# A nanobody at the phenylalanine loop of a mycothiol-dependent enzyme

A loop phenylalanine, met by side chains from both CDR1 and CDR3 of the starting nanobody, was the landmark of this site. It belonged to the target, a mycothiol-dependent enzyme of the maleylpyruvate isomerase family from Actinomycetota.

Target sequence: MNRADLQDAVADERMALADLLQTLTPEQLNTWSLCASWKVPAVAAHLTTLFNVSMPGMTVRIARNRFSFGRAVEQLTAELAQRPIEQIAEQLRANARNSKHPPTLPLAPLTDLIVHGEDIRRPLGLVREIPFERVSAAMEFVTGGRAVGFVPANRIRGLRFMATDGDGIWGSGQIVHGPALSLLLGALGRRVAFADLGGSVEVLSARLETKVARIA

Starting nanobody: QVQLVESGGGSVQAGGSLRLSCAASGYTDIILYDGWFRQAPGKEREGVAALLRLGGSAYYADSVKGRFTVSLDNAKNTVYLQMNSLKPEDTALYYCAAVDAFFYPSFPDDDWHYWGQGTQVTVSA

Structure prediction before any mutation:
Amino acid sequence: MNRADLQDAVADERMALADLLQTLTPEQLNTWSLCASWKVPAVAAHLTTLFNVSMPGMTVRIARNRFSFGRAVEQLTAELAQRPIEQIAEQLRANARNSKHPPTLPLAPLTDLIVHGEDIRRPLGLVREIPFERVSAAMEFVTGGRAVGFVPANRIRGLRFMATDGDGIWGSGQIVHGPALSLLLGALGRRVAFADLGGSVEVLSARLETKVARIA
Amino acid sequence: QVQLVESGGGSVQAGGSLRLSCAASGYTDIILYDGWFRQAPGKEREGVAALLRLGGSAYYADSVKGRFTVSLDNAKNTVYLQMNSLKPEDTALYYCAAVDAFFYPSFPDDDWHYWGQGTQVTVSA
Repeated sequence: MNRADLQDAVADERMALADLLQTLTPEQLNTWSLCASWKVPAVAAHLTTLFNVSMPGMTVRIARNRFSFGRAVEQLTAELAQRPIEQIAEQLRANARNSKHPPTLPLAPLTDLIVHGEDIRRPLGLVREIPFERVSAAMEFVTGGRAVGFVPANRIRGLRFMATDGDGIWGSGQIVHGPALSLLLGALGRRVAFADLGGSVEVLSARLETKVARIA
Repeated sequence: QVQLVESGGGSVQAGGSLRLSCAASGYTDIILYDGWFRQAPGKEREGVAALLRLGGSAYYADSVKGRFTVSLDNAKNTVYLQMNSLKPEDTALYYCAAVDAFFYPSFPDDDWHYWGQGTQVTVSA
């Protein structure tokens, strides 16, 4: 995926999520996401962190949270999640084409949007048809060995993910097959996706039992 | 993929100085943050300093602010902790740590990714 296609894909995913958030009822906004400690608004707010803190500002936050990244993220997300959902949605919309990304990881924003979009949609029973090429790019990123912050290497080691809804094969080893989106969610620790998967799914399940991951 | 090795620990009298080094090897171009931590006997490990490689911003625990300085030698891929005006309460096993270029907030179990084995600092009264 080239740079222009990536920027367009990120914009589309941000706009789709912003549109969705503005349609949610108070009951839907009070629903737990696939992220164990976050309700729907917190996941949405988390996706705005890139727009709400500078790298030096985040460094100060980490230091003030006993030098813990996890605590700093939880604190920032909790602050941003207090905003009205309409403000969160508008910030996603206003930043749809914002190309900011973690250094050396240009695919991280797209992957984050796809996965956290599903963290919201699946508990609500909602479906988004995501273009296969976007899911494929996220799978390449997650299985490529440079996505250390998205997936523990030992979770996917020795597994070969084979898409059933498009031409995609990622990783090597024991075969796990299914829809590419379900492969992505399963690789990132979302148990709900396992129902859509076949092959060596028990390997993924067993690896999750040793540590519960909120997101990946 | 990243290995960290500390050196420069030792014994010193109160008021003295030491300089710790943390040599990084492997895929070090992905390092976003360097950090120093310490653990005194019977206590939990605590953060001492953090350095953002991009832009060189450094941040310190209140207990060491003004006395300790963290710096990076990019050419040697080595992070330093200059410790001045040392006190007996600074006695601890000191660890360097690093976070790769992605500390994306979606991973609350993702704290510091790489750790050295530690170097002992002992400050006598």

All structures were computer models, and effects on binding were predicted from them rather than measured. Numbering is sequential along each chain and follows no antibody scheme.

The landmark was target F69. Its loop neighbour F67 lay against binder F37 and A50, while the target helix carrying M55 and T59 faced CDR1 and CDR2. CDR3 reached into a mixed polar and nonpolar region around target H46, L50, P102, D112 and F150. Each design was made by editing the best nanobody so far, called the current lead.

## CDR2 and the target helix

L52V shortened a CDR2 side chain and left predicted binding about the same. The leucine had rested on target M55 and P56, whereas valine touched M55 and T59. The helix apparently accommodated either aliphatic residue, and the starting nanobody remained the current lead.

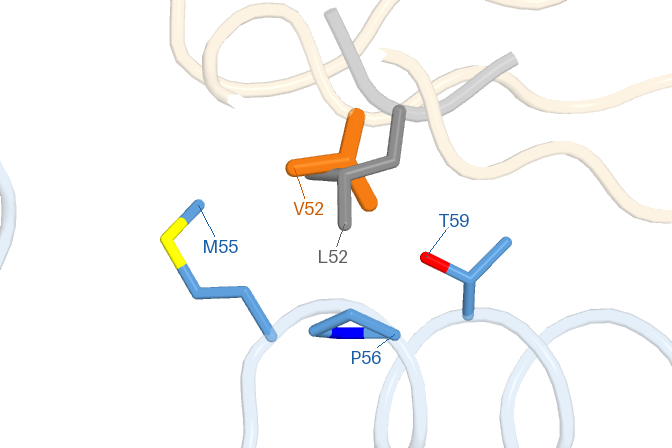
L52V beside target M55, P56 and T59, with the old side chain gray, the new one orange and target residues blue. Throughout, dashed lines are the polar contacts of just the one model drawn; the text goes by what most predictions agree on, which may be fewer bonds.

## The aromatic stretch of CDR3

F102I, Y104W, S106G and P108R, made together in CDR3, were predicted to weaken binding greatly. Binder F102 had touched target P102 and G149, binder Y104 had lain among target L50, P102, D112 and F150, and binder S106 had hydrogen-bonded to target D112. Binder P108 had only grazed the surface. The variant could not be placed reliably, so no single edit or new contact could be blamed. None was kept.

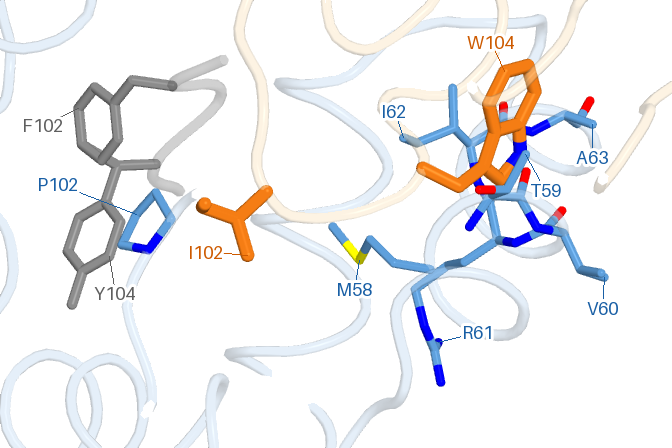
Y104W and F102I laid onto the earlier design's pose, with target M58 to A63 and P102.

With V99K, Y104F, D109K and D111Y in CDR3, the modelled interaction became much weaker. A charge replaced the valine against target F69, binder position 104 lost its hydroxyl, and the aspartate bonded to target S68 disappeared. Binder position 109, which had brushed target K211, turned positive. Charge burial or repulsion may have contributed, but there was no dependable pose to show it, and the design was dropped.

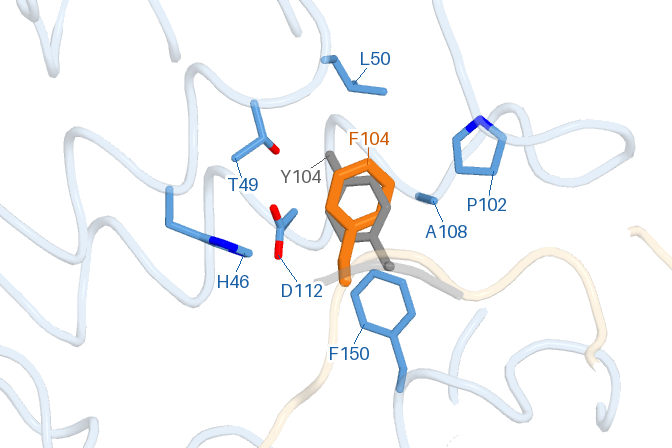
Y104F among target H46, L50, P102, D112 and F150.

F107N alone made little difference to predicted binding. This CDR3 phenylalanine had covered target G149 and F150, while asparagine found no consistent partner. Elsewhere, binder Y114 picked up target V148. The ring seemed dispensable, although the edit was not adopted.

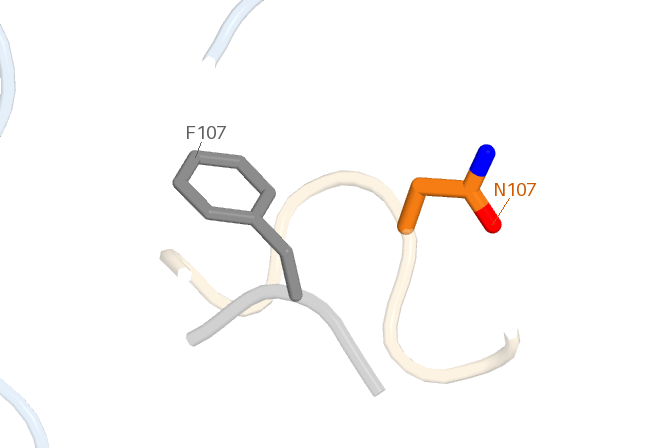
F107N, with the old binder laid onto the new pose and no target residue near enough to draw.

Predicted binding also held steady with F102S. The small polar side chain touched target G149 and F150, where the ring had touched P102 and G149. Binder Y27 gained target G145, and binder W112 lost its packing against target F69. These exchanges may have balanced out, and the current lead stood.

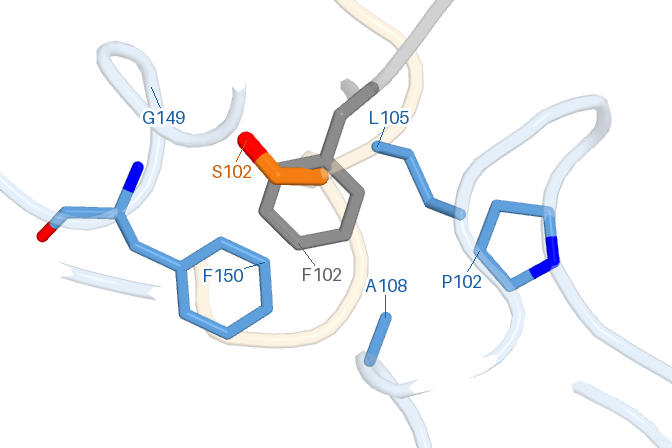
F102S near target P102, G149 and F150.

## Where CDR1 and CDR3 meet the target

Combining Y33L in CDR1 with A101K, F102Y and S106G in CDR3 was predicted to weaken binding. Binder Y33 had spanned target M55, T59, I62 and F69, but leucine reached only T59. The new lysine barely met the target, the new tyrosine lay on target L105, and glycine replaced serine's hydrogen bond to target D112 with a backbone bond to target H116. Binder V99 and W112 also lost target F69. Uncovering that ring was a plausible cost of the combination, which was discarded.

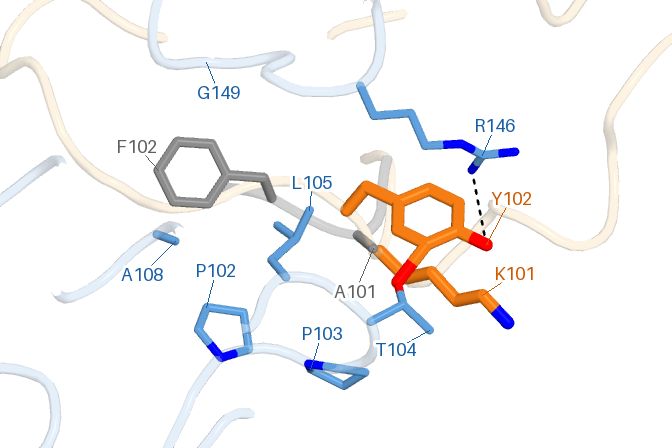
F102Y and A101K beside target P102, P103, T104 and L105.

The CDR3 pair Y104W and D110G left the modelled interaction essentially unchanged. In a shifted pose, tryptophan lay on target V53, M55 and M58, away from the tyrosine's former partners. Binder position 110 remained peripheral. The methionine-rich patch appeared to offer an alternative seat for a large ring, but the pair was not retained.

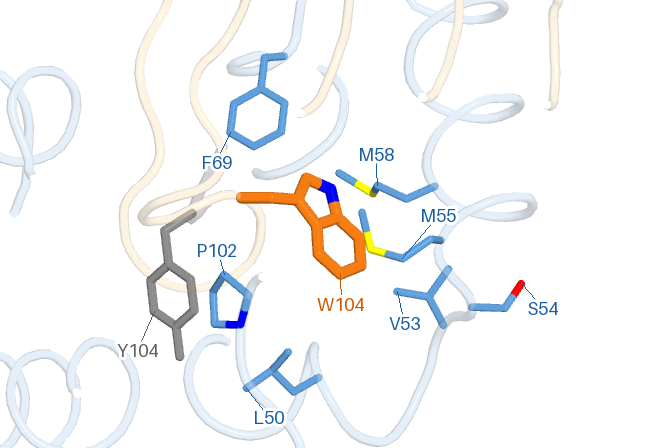
Y104W with target L50, V53, M55, M58 and P102.

P105W, P108Y, D111Y and W112M, all in CDR3, sharply weakened predicted binding. Binder P105 had fitted against target H46 and V73, while binder D111 and W112 had hydrogen-bonded to target S68 and the F67 backbone, respectively. Exchanging prolines for bulky rings may have disturbed the loop's shape, but no trustworthy pose emerged to test that idea. The design was set aside.

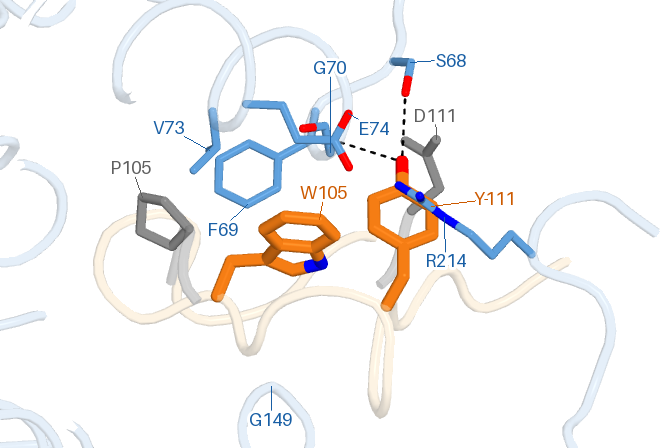
P105W and D111Y with target S68, F69, G70 and V73.

The single CDR1 edit Y33E made the modelled interaction far weaker. Tyrosine had hydrogen-bonded to target T59 and covered nonpolar M55, I62 and F69. The glutamate variant had no reliable placement and was rejected. A carboxylate is costly to strip of water, and this greasy patch probably offered little compensation.

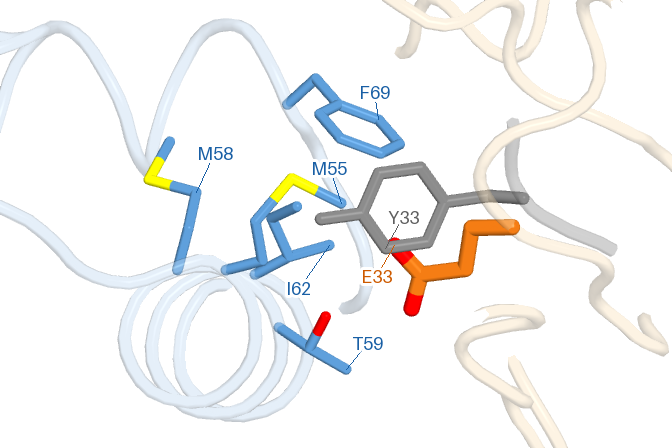
Y33E among target M55, M58, T59, I62 and F69.

## The region around target D112 and its flanks

P105Y and F107K in CDR3 were together predicted to strengthen binding. The pose shifted, and where proline had met target H46 and V73, tyrosine contacted L50, P102, A108, P109, D112 and F150, with its backbone hydrogen-bonded to target H116. Lysine gave up the phenylalanine's contacts without finding steady replacements. The tyrosine's broad packing was a likely explanation, although that edit was never tested alone. This design became the current lead.

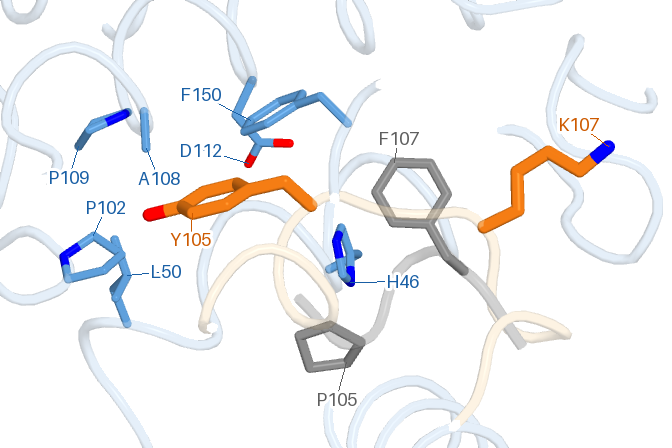
P105Y and F107K, with the old binder laid onto the new pose, near target H46, L50, P102, D112 and F150.

Adding Y33L in CDR1, G56R in CDR2, and V99L and S106G in CDR3 made the modelled interaction stronger. Binder L33 retained only target T59, binder R56 had no stable partner, and binder L99 stayed on target F69. Glycine surrendered the serine's hydrogen bond, by then directed to the target G149 backbone. Elsewhere, binder A101, Y104 and K107 gained packing on target L105, M55 and C35, respectively, so the benefit may have come from CDR3 resettling.

All four edits entered the current lead. Y33L and S106G had earlier been part of a losing combination, a reminder that a group's outcome cannot be assigned to each member.

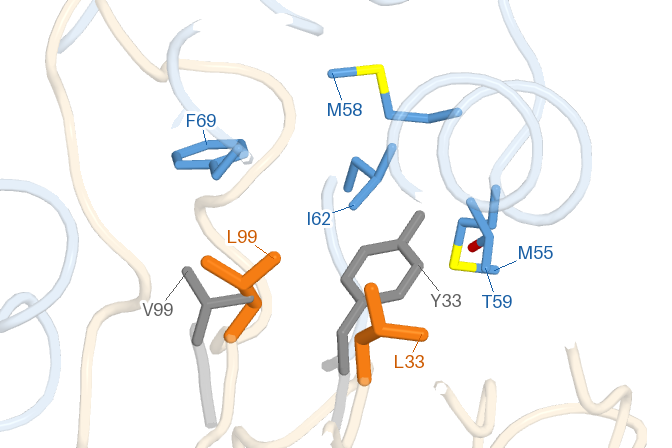
Y33L and V99L beside target M55, T59, I62 and F69.

Replacing the adjacent CDR3 tyrosines through Y104P and Y105V had no clear effect on predicted binding. The first had covered target L50, V53 and M55, and the second target P102, A108 and D112. After a shift in pose, proline only skimmed the surface and valine touched target F150. New contacts, including binder F102 on target M55 and binder I30 on target R146, may have compensated. The current lead kept both tyrosines.

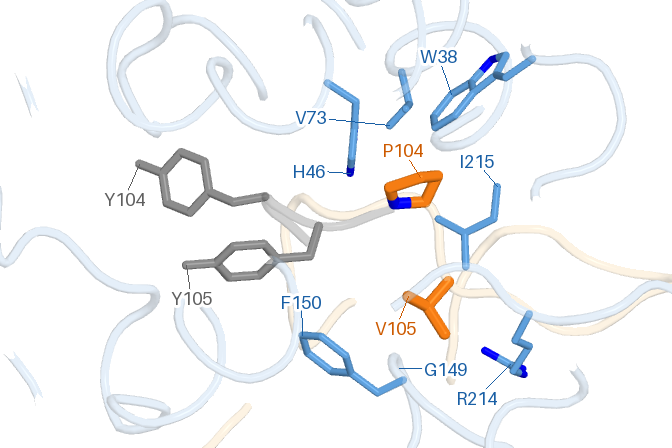
Y104P and Y105V, with the old binder laid onto the new pose, near target W38, H46, V73 and F150.

## The base of CDR3 and target V148

Y114V, at the end of CDR3, was predicted to strengthen binding. Both side chains rested on target V148, so the local contact did not explain the gain. Binder Q1 acquired a backbone hydrogen bond with target G145, and binder D29 and I30 reached target T104 and R146, while some packing on target M55, P103 and L105 disappeared. The smaller residue may have let this edge of the nanobody settle closer. The edit was carried forward.

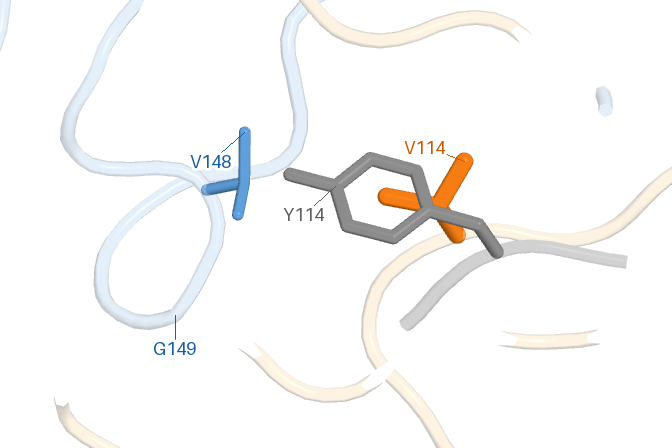
Y114V beside target V148 and G149.

## Around target F67 and F69

Predicted binding fell steeply with Y59F in CDR2 and L99F in CDR3. Binder F59 kept target T59 and V60 but lost A63, while binder F99 still met target F69. Binder H113 lost F69 on the target, and binder Y105 lost target L50. A larger residue at 99 might have displaced its neighbours, although these modest changes did not account for so large an effect. Neither edit was kept.

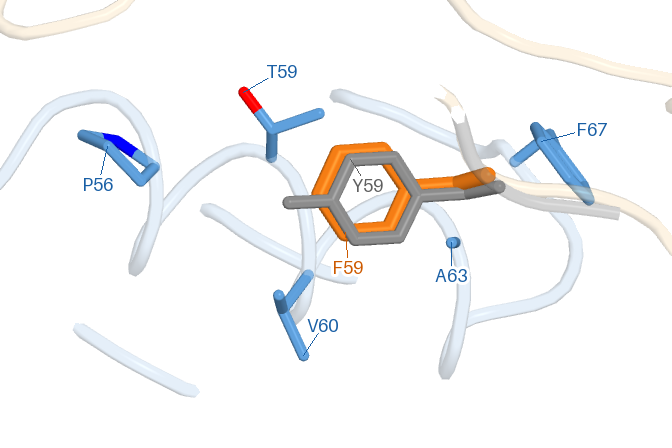
Y59F with target T59, V60, A63 and F67.

L33T in CDR1, A50F in CDR2, and D100R and Y105V in CDR3 gave a much weaker modelled interaction. The pose moved, and threonine lost the leucine's hold on target T59. Arginine kept target V148 but lacked the aspartate's contact with L105 and hydrogen bond to the G149 backbone. Valine exchanged target L50 and P102 for H116 and F150. Phenylalanine extended the alanine's contact with target F67 to T59, I62 and A63, yet this added packing did not rescue the design, and the current lead stayed.

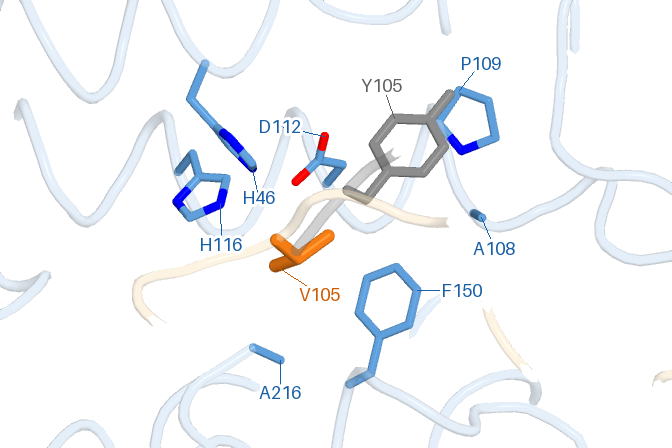
Y105V among target H46, A108, D112, H116 and F150.

P108I in CDR3 neither strengthened nor weakened predicted binding appreciably. Proline had by then come to rest on target W38, whereas isoleucine merely brushed target G149 in a shifted pose. Binder D111 regained its hydrogen bond to target S68, perhaps offsetting packing lost by the CDR3 aromatics. The proline was retained.

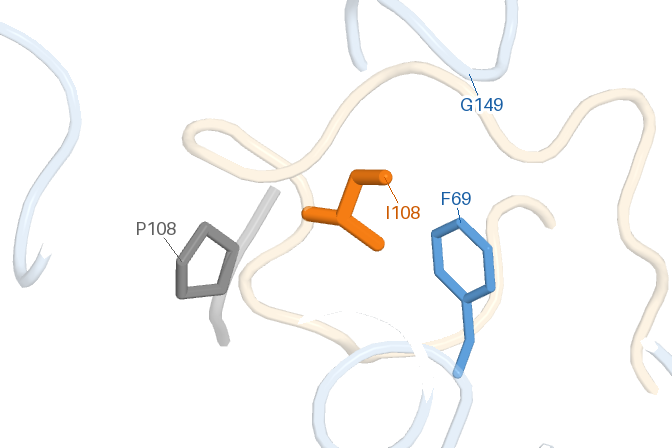
P108I, with the old binder laid onto the new pose, near target F69 and G149.

A50R in CDR2 was predicted to weaken binding severely. Alanine had sat against target F67, and the arginine variant yielded no convincing pose. A long, charged side chain was probably hard to accommodate at this nonpolar contact, and the edit was rejected.

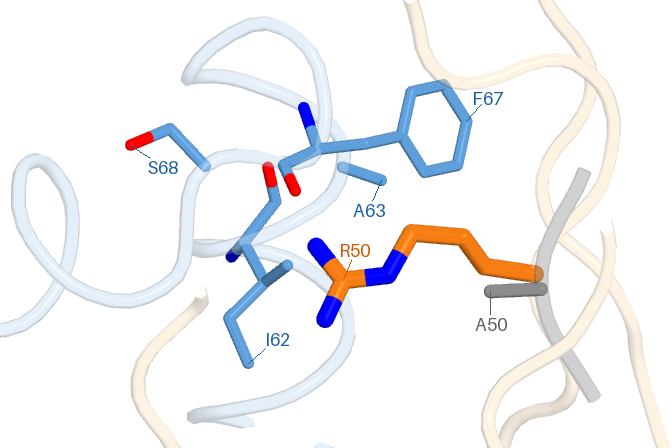
A50R laid onto the earlier design's pose, with target I62, A63, F67 and S68.

## The interface as a whole

The best design overall was the one completed by Y114V, which also carried Y33L, G56R, V99L, P105Y, S106G and F107K. Its interface was modelled with confidence, and it was predicted to bind far more strongly than the starting nanobody.

Final sequence: QVQLVESGGGSVQAGGSLRLSCAASGYTDIILLDGWFRQAPGKEREGVAALLRLGRSAYYADSVKGRFTVSLDNAKNTVYLQMNSLKPEDTALYYCAALDAFFYYGKPDDDWHVWGQGTQVTVSA

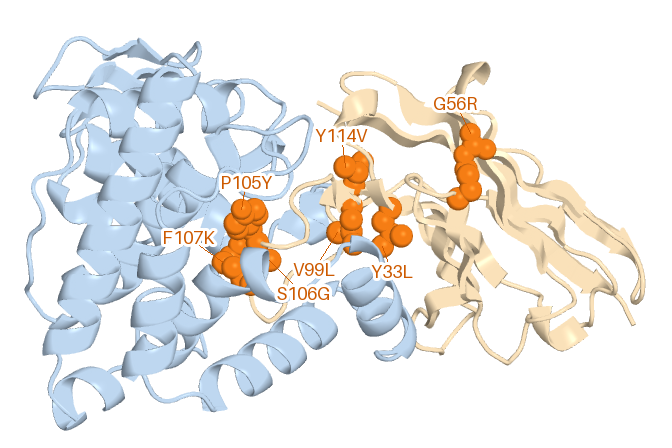
The final complex, with the target pale blue, the binder pale orange and side chains that differ from the start as orange spheres.

The predictions favored nonpolar cover for the target's phenylalanine loop and adjoining helix: a small alanine at binder position 50 against target F67, leucine at 99 against target F69, and leucine or tyrosine at 33 against target T59. In CDR3, the favored design spread aromatic residues at 102 to 105 from target M55 to D112 and F150, although several of these rings could be replaced with little predicted change. Along the target's V148 loop, it kept the hydrogen-bonding aspartate at binder position 100, and valine was preferred to tyrosine at 114, the only gain traced to a single edit.

Binder positions 52, 107 and 108 tolerated the single edits tried. The clearest things to avoid were charges at nonpolar contacts, specifically glutamate at 33 and arginine at 50. The predictions also disfavored paired phenylalanines at 59 and 99, and broad CDR3 changes that altered packing, charge and hydrogen bonding all at once.